# Substitutions in a nanobody designed against RimI

The target was the ribosomal protein S18 acetylase RimI from Aliiroseovarius.

Target sequence: MLTIERARFPQDAQIVATLFLGYIAFLFDRSPEERENIQKKYDPDKIDDLVTGFSQIHARPHGDLLLAYHGEKPVGCGMMRMLEDGIAEIQRVFVTDEARGLGAGKALTLALMDQARKDGHSSVRLDTGRALVEASGLYEKLGFKECAPYHQETPYLDHLIRYYERPL

Starting nanobody, numbered sequentially along the chain: QLQLVESGGGLVQPGGSLRLSCEASGFTTPPPLMGWYRQAPGKQRELVAFIFNTGTAGYADSVKGRFTISRDNAKNTVYLQMNSLRPEDTAIYYCAAFRGSGGYPSIYWGKGTPVTVSS

Co-folded model of the target and the binder:
């Protein structure tokens, strides 16, 4: 049975760290030529600092960090923050292979959109890798439309990324 | 068949040392990341140490300076040298391998090897 729950800190920090180490390993396997660029954004030596940062940026009331469970096992993660007044950003939605076919990525995205709507945002944005066509298909089916890049912090990754937006 | 098999656990006195090994079989290329977790009775499984196939390693604060993780990519094997062992290190130690070549993040777990630190 698939359930979506808000991560609690420090209680769920090890779960988030484990899932995110898997996400970094996934990025390394999918884009080995981009390993150095990925490490600039997600330095694995600093996994504890990364997770602490996630717990602060993606905390209520201005953000959210959700975990997907298959039974008792954590199988996915998704994050949200306020990008600017009225606009939320969904970040780092990913699921493990064990959750394949369960709709966990969709469930995480819908739950984050619901929370963004409850938080008073009128639109939502996200980005996804160009090589991850399954994710783009999901977001397009959920009503997202591709938009211009809006990140300024990681321009060295823009050639690998599609940006999307949707009214809430 | 992708498998992780731990070995090297056992009973040791406080202050002693153990070396754990984990052989990963069925992987066509070295996993980008391997690690050690542990779980004491009644507690959550916790990260102990991890190491990337580049050699970059990290440790939980509770084991820094006492434990050293290493790997041999040619053998697909990860090691954990545990020195200055304390009763608090008593747990089942699990090997983990992390990979994404199948289009999703995948986490593989061993069956675990028990470590008991007791007088």
């Amino acid at each position: 049975m698939l359930t979506i729950e808000r991560a609690r800190f420090p209680q769920d920090a090890q779960i988030v760290a484990t899932l995110f180490l898997g996400y970094i390993a996934f990025l390394f396997d999918r884009s080995p030529e981009e390993r150095e660029n990925i490490q600039k954004k997600y330095d694995p030596d600093k996994i504890d600092d990364l997770v602490t940062g996630f717990s602060q940026i993606h905390a209520r009331p201005h953000g959210d960090l959700l975990l997907a469970y298959h039974g008792e096992k954590p199988v996915g993660c998704g994050m949200m923050r306020m990008l600017e007044d009225g606009i939320a950003e969904i970040q780092r939605v990913f699921v493990t292979d064990e959750a394949r076919g369960l709709g966990a990525g969709k469930a995480l995205t819908l739950a984050l959109m619901d929370q963004a709507r409850k938080d008073g945002h009128s639109s939502v944005r996200l980005d996804t890798g160009r090589a991850l066509v399954e994710a783009s298909g999901l977001y397009e089916k959920l009503g997202f439309k591709e938009c211009a890049p809006y990140h300024q912090e990681t321009p060295y990754l823009d050639h690998l990324i599609r940006y999307y937006e949707r009214p809430l | 068949q992708l498998q992780l098999v731990e070995s090297g656990g056992g009973l040791v006195q406080p202050g002693g040392s153990l070396r754990l090994s984990c052989e990963a079989s069925g992987f066509t290329t070295p996993p980008p990341l391997m690690g050690w977790y542990r779980q004491a009775p009644g507690k959550q499984r916790e990260l102990v140490a991890f190491i990337f196939n580049t050699g970059t390693a990290g440790y939980a604060d509770s084991v820094k300076g006492r434990f050293t993780i290493s790997r041999d990519n040619a053998k697909n094997t990860v090691y954990l040298q545990m020195n200055s062992l304390r009763p608090e290190d008593t747990a089942i130690y699990y090997c983990a391998a992390f990979r994404g070549s199948g289009g999703y993040p995948s986490i593989y777990w061993g069956k675990g090897t028990p470590v008991t630190v007791s007088s």

All structures and binding effects here were computed rather than measured, and may be mistaken.

## N53I and A57P

Relative to the starting nanobody, N53I and A57P in CDR2 strengthened the predicted association. N53 had hydrogen-bonded to target R35; isoleucine instead packed against R35 and F28. Position 57 went from grazing target D45 to grazing P44. Target Q39 also gained packing from binder F52 and hydrogen bonds from T54 and T56. Neither substitution could be credited alone, and both entered the working design.

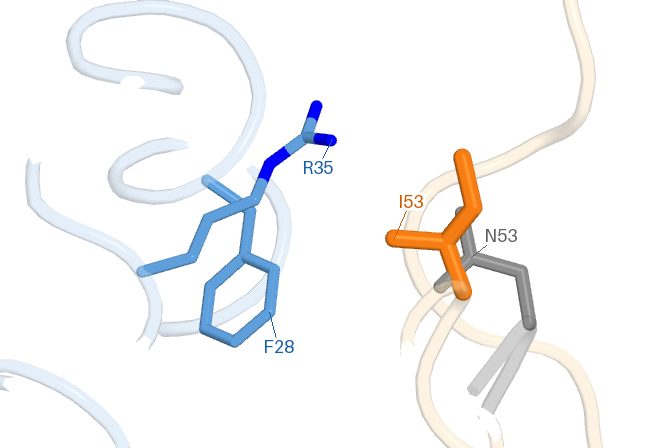
N53I beside target F28 and R35, with the old side chain gray, the new one orange and target residues blue. These views use one predicted model apiece and draw its polar contacts as dashes; some don't hold up in repeat predictions, and the text doesn't count them.

## F52M and Y104T

F52M in CDR2 and Y104T in CDR3 made no real difference to predicted binding. Methionine kept target F28 and P44 but lost I24 and Q39. Threonine gave up the tyrosine's packing on target V95, T96 and R100 but hydrogen-bonded to D97 and R100, perhaps in compensation. Neither was kept.

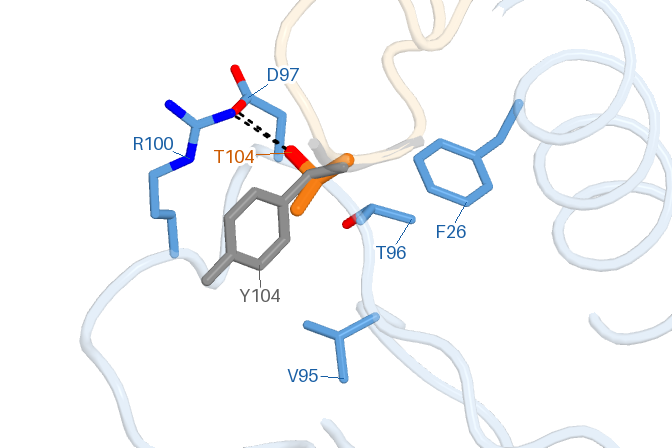
Y104T with target F26, V95, T96, D97 and R100.

## L33I

Predicted binding went up with L33I in CDR1. In the working design, leucine had packed only on target L21, whereas isoleucine also reached I24, A25 and F28. Branching nearer the backbone apparently suited this hydrophobic helix face. Although binder I53 lost target F28, and binder S101 its backbone hydrogen bond to D29, L33I was carried forward.

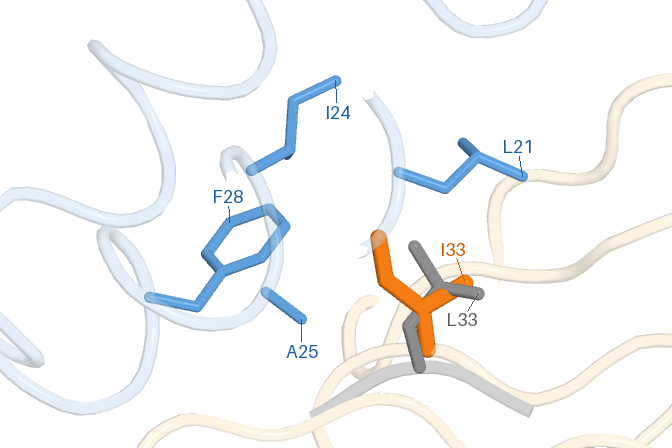
L33I against target L21, I24, A25 and F28.

## I33M

Owing to I33M, the modelled complex weakened. Methionine held target L21 and A25 but lost I24 and F28, while binder T54 stopped packing on Q39. Since leucine had also done less well here, shape seemed to matter beyond hydrophobicity. I33 stayed.

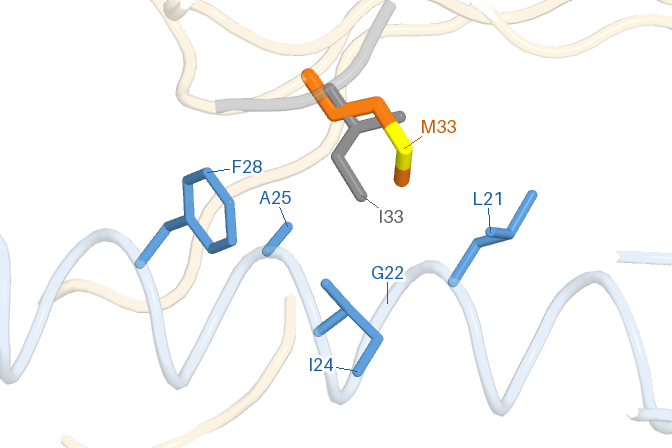
I33M against target L21, I24, A25 and F28.

## S106A

With S106A in CDR3, the binder was predicted to grip about as well. A hydrogen bond to target D97 became simple packing, and neighbouring contacts appeared, including binder P105 on Y23 and binder I107 on T18. The hydroxyl looked dispensable, but the working design retained serine.

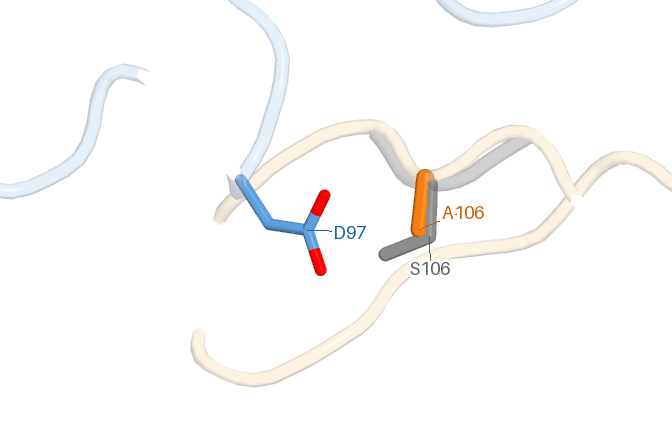
S106A beside target D97.

## T54L and R99H

T54L and R99H together left predicted binding as it was. In CDR2, leucine traded a hydrogen bond to target Q39 for wider packing along R35, E36 and Q39. In CDR3, histidine lost the salt bridge to target D29 and only brushed the surface. A gain may have offset a loss; neither substitution was adopted.

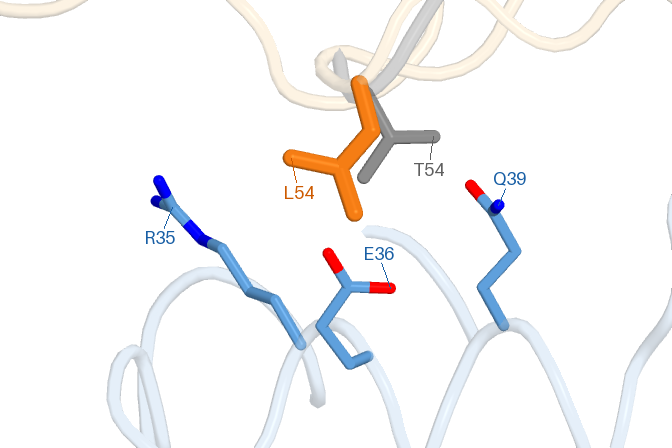
T54L with target R35, E36 and Q39.

## Y104M

Compared with the working design, Y104M did not alter the predicted association. Methionine covered the same target residues as tyrosine, V95, T96, D97 and R100, suggesting that this patch did not require an aromatic ring. Y104 remained.

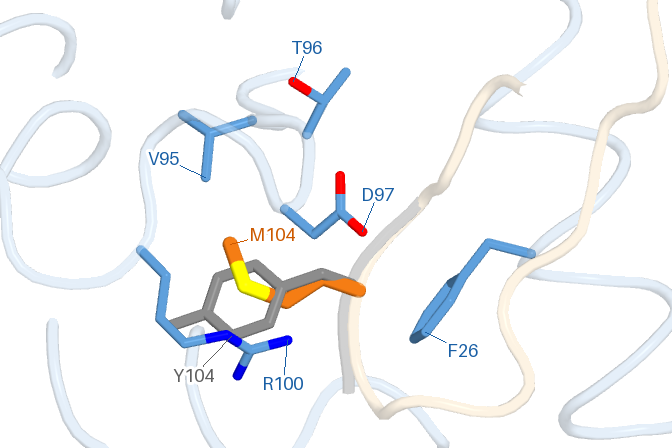
Y104M with target F26, V95, T96, D97 and R100.

## R99S

R99S gave a design expected to bind no differently. Serine replaced arginine's packing and salt bridge at target D29 with a hydrogen bond, and the backbone of binder S101 also engaged D29. Neutral donors apparently served this carboxylate adequately. The substitution was set aside.

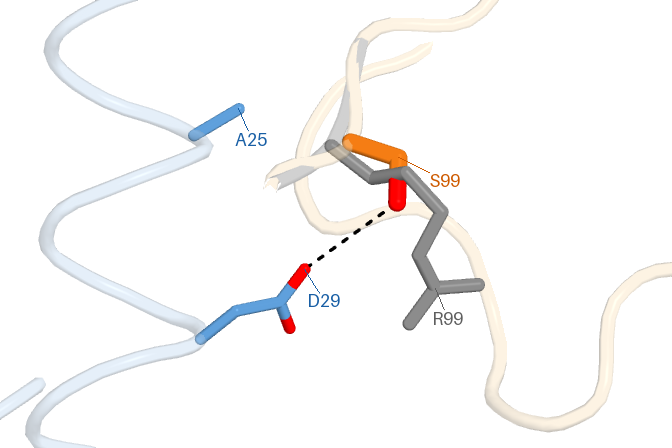
R99S near target A25 and D29.

## G100M

Predicted binding fell sharply with G100M in CDR3. Glycine had hydrogen-bonded to target D29 through its backbone, but the variant could not be placed reliably, leaving no new contacts to interpret. Methionine may have crowded the helix or disturbed the loop in this design. Glycine was retained.

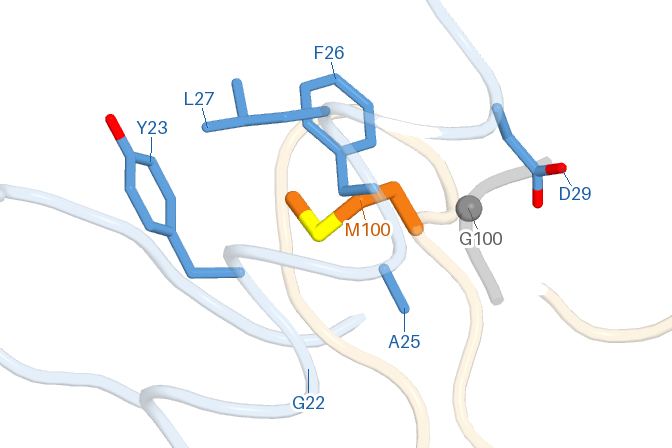
G100M laid onto the earlier design's pose, with target G22, Y23, A25, F26, L27 and D29.

## F98K

As a result of F98K in CDR3, the computed complex weakened greatly. Phenylalanine had lain against target T18, L21 and G22, where glycine's missing side chain leaves room on the helix. No dependable pose emerged with lysine, plausibly because a flexible, charged chain was a poor replacement for a flat, nonpolar ring. F98 stayed.

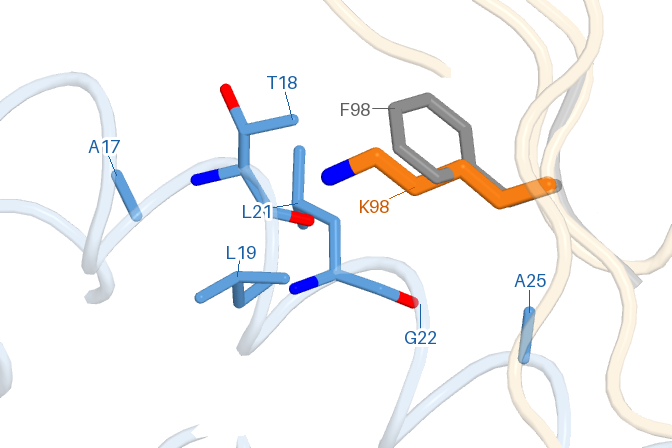
F98K laid onto the earlier design's pose, with target residues including T18, L21 and G22.

## T54R and F98Y

With T54R and F98Y, the predicted grip was far worse, and the nanobody sat differently. Position 54 left target Q39 to form salt bridges with D48 and D49. Tyrosine packed on target Q14 and T18, losing L21 and G22. Either the added charge or the added hydroxyl could have upset the original arrangement, and both substitutions were dropped.

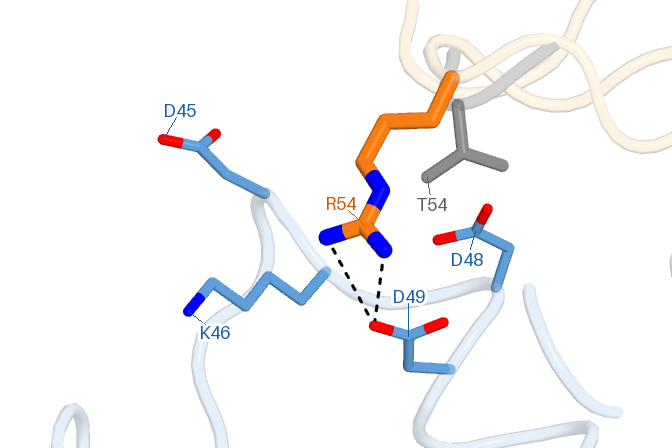
T54R with the old binder laid onto the new pose, beside target D45, K46, D48 and D49.

## S101T

S101T in CDR3 left modelled binding essentially unchanged. Serine had made no consistent contact, whereas threonine packed on target D29 and hydrogen-bonded to it through the backbone. The contacts did not explain the lack of benefit, and serine stayed.

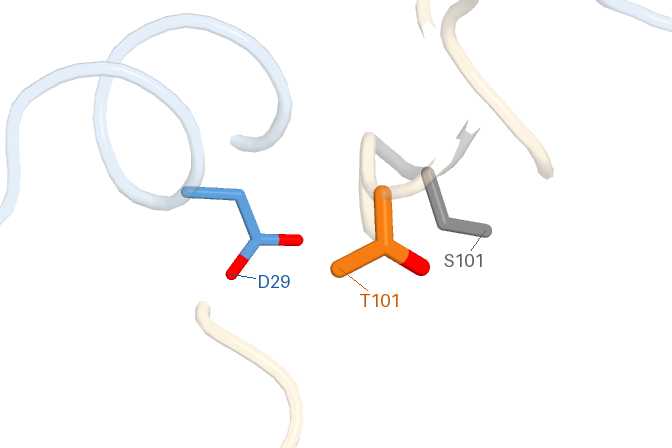
S101T beside target D29.

## T56M

Against the working design, T56M in CDR2 did not shift the predicted association. Methionine lost the hydrogen bond to target Q39 but still packed on Q39 and P44, so that bond probably contributed little. T56 was kept.

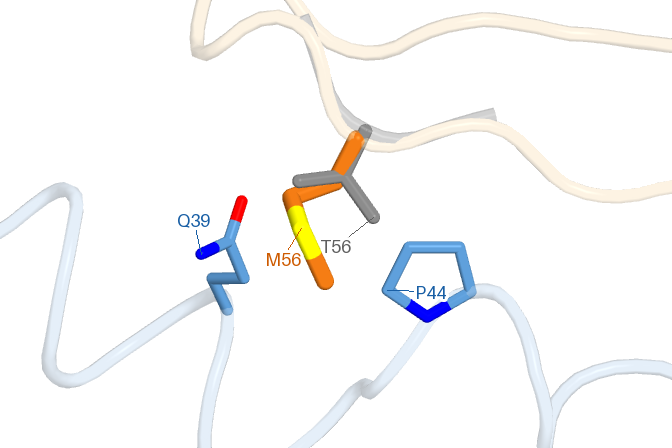
T56M with target Q39 and P44.

## T56V and G103Q

T56V and G103Q produced a nanobody predicted to bind much as before. Valine, shaped like threonine but lacking its hydroxyl, kept only the packing on target Q39 and P44. In CDR3, glutamine rested on target E134, which glycine had scarcely reached, and binder G102 gained a backbone hydrogen bond to R30. Neither went forward.

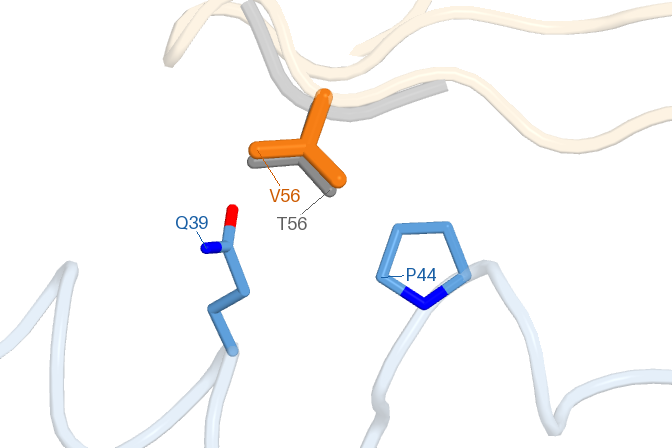
T56V with target Q39 and P44.

## G103W

Predicted binding stayed put with G103W. Glycine had skimmed target F26, R30 and E134; tryptophan packed on and hydrogen-bonded to E134, and binder G102 again bonded to R30. There was evidently room for bulk, but these polar contacts may only have replaced ones with water. G103 remained.

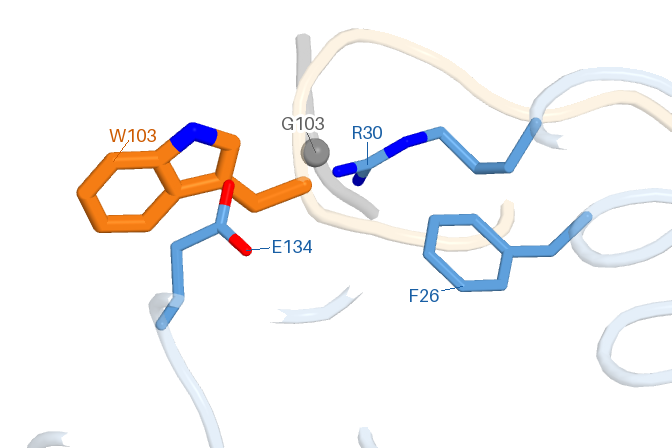
G103W near target F26, R30 and E134.

## G58Y

After G58Y in CDR2, the modelled complex held about as before. Glycine had hardly met target P44, whereas tyrosine packed on P44, I47 and D48 and hydrogen-bonded to D48. Binder P105 and I107 also gained contacts, but binder I33 lost target F28 and binder L47 lost target L21, possibly cancelling the gains. It was not adopted.

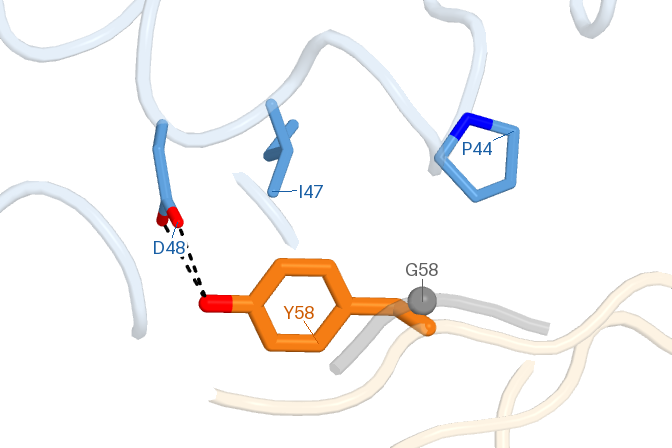
G58Y with target P44, I47 and D48.

## P105I

With P105I in CDR3, the binder was predicted to grip better. Isoleucine kept proline's packing on target G22, V95 and T96, and exchanged F26 for Y23 and F94. The backbone hydrogen bond with target D97 was joined by one with V95. Proline has no amide hydrogen, so the gain plausibly came from a new backbone donor together with a better hydrophobic fit. P105I joined the working design.

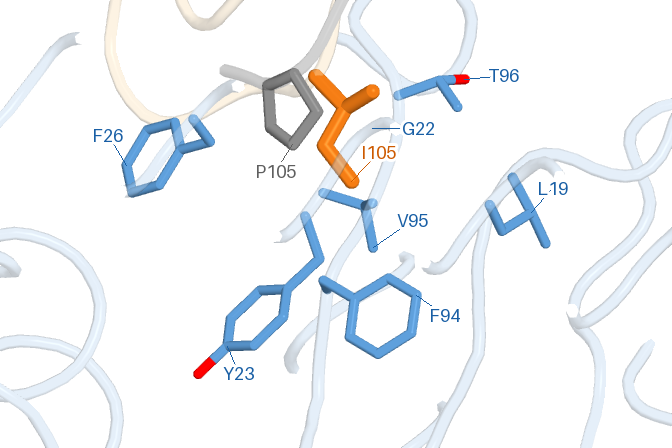
P105I among target L19, G22, Y23, F26, F94, V95 and T96.

## G58R and G100R

G58R and G100R left predicted binding where it was. R58, replacing a glancing contact, formed a salt bridge with target D43, bonded to the P44 backbone and packed on D45. R100 kept the backbone bond to target D29 and added packing on F26, D29 and R30, so this position could take a large side chain, at least in this context. Binder I33, F50 and F52 lost target F28, P44 and I24, respectively, perhaps offsetting the gains. Neither substitution was kept.

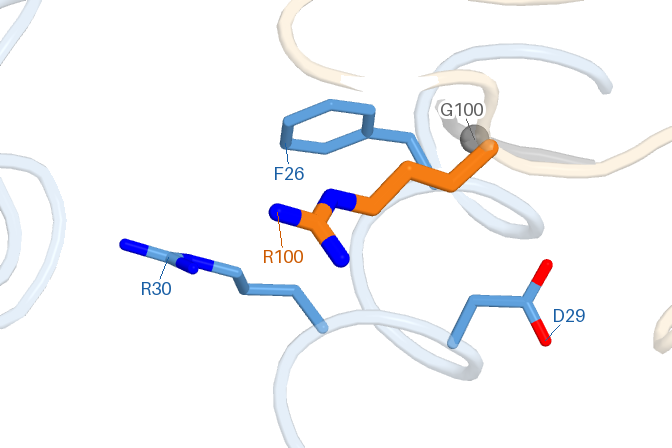
G100R with target F26, D29 and R30.

## The resulting nanobody

The best design combined L33I, N53I, A57P and P105I, and was predicted to bind far better than the start, with a confidently modelled interface.

Final sequence: QLQLVESGGGLVQPGGSLRLSCEASGFTTPPPIMGWYRQAPGKQRELVAFIFITGTPGYADSVKGRFTISRDNAKNTVYLQMNSLRPEDTAIYYCAAFRGSGGYISIYWGKGTPVTVSS

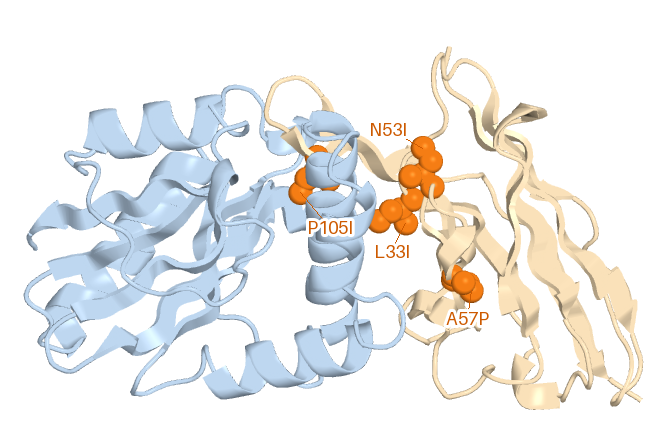
The whole final complex, target pale blue and binder pale orange, with side chains that differ from the start as orange spheres.

## What the predictions favored

The predictions favored closely fitted nonpolar side chains along the target helix from T18 to F28: isoleucine rather than leucine or methionine at binder position 33, and phenylalanine at 98. At binder 105 they preferred isoleucine, which bridged that helix and target F94 and V95 while pairing backbone to backbone. In CDR2, I53 and P57 helped as a pair, with the loop lying against target R35, Q39 and P44.

Binder positions 56, 99, 101, 103, 104 and 106 were tolerant, and extra contacts at 58 brought no net predicted gain. The substitutions to avoid were I33M, F98K, the T54R and F98Y combination, and G100M. Both glycine and the tolerated arginine at binder 100 kept a backbone hydrogen bond to target D29, which looked worth preserving.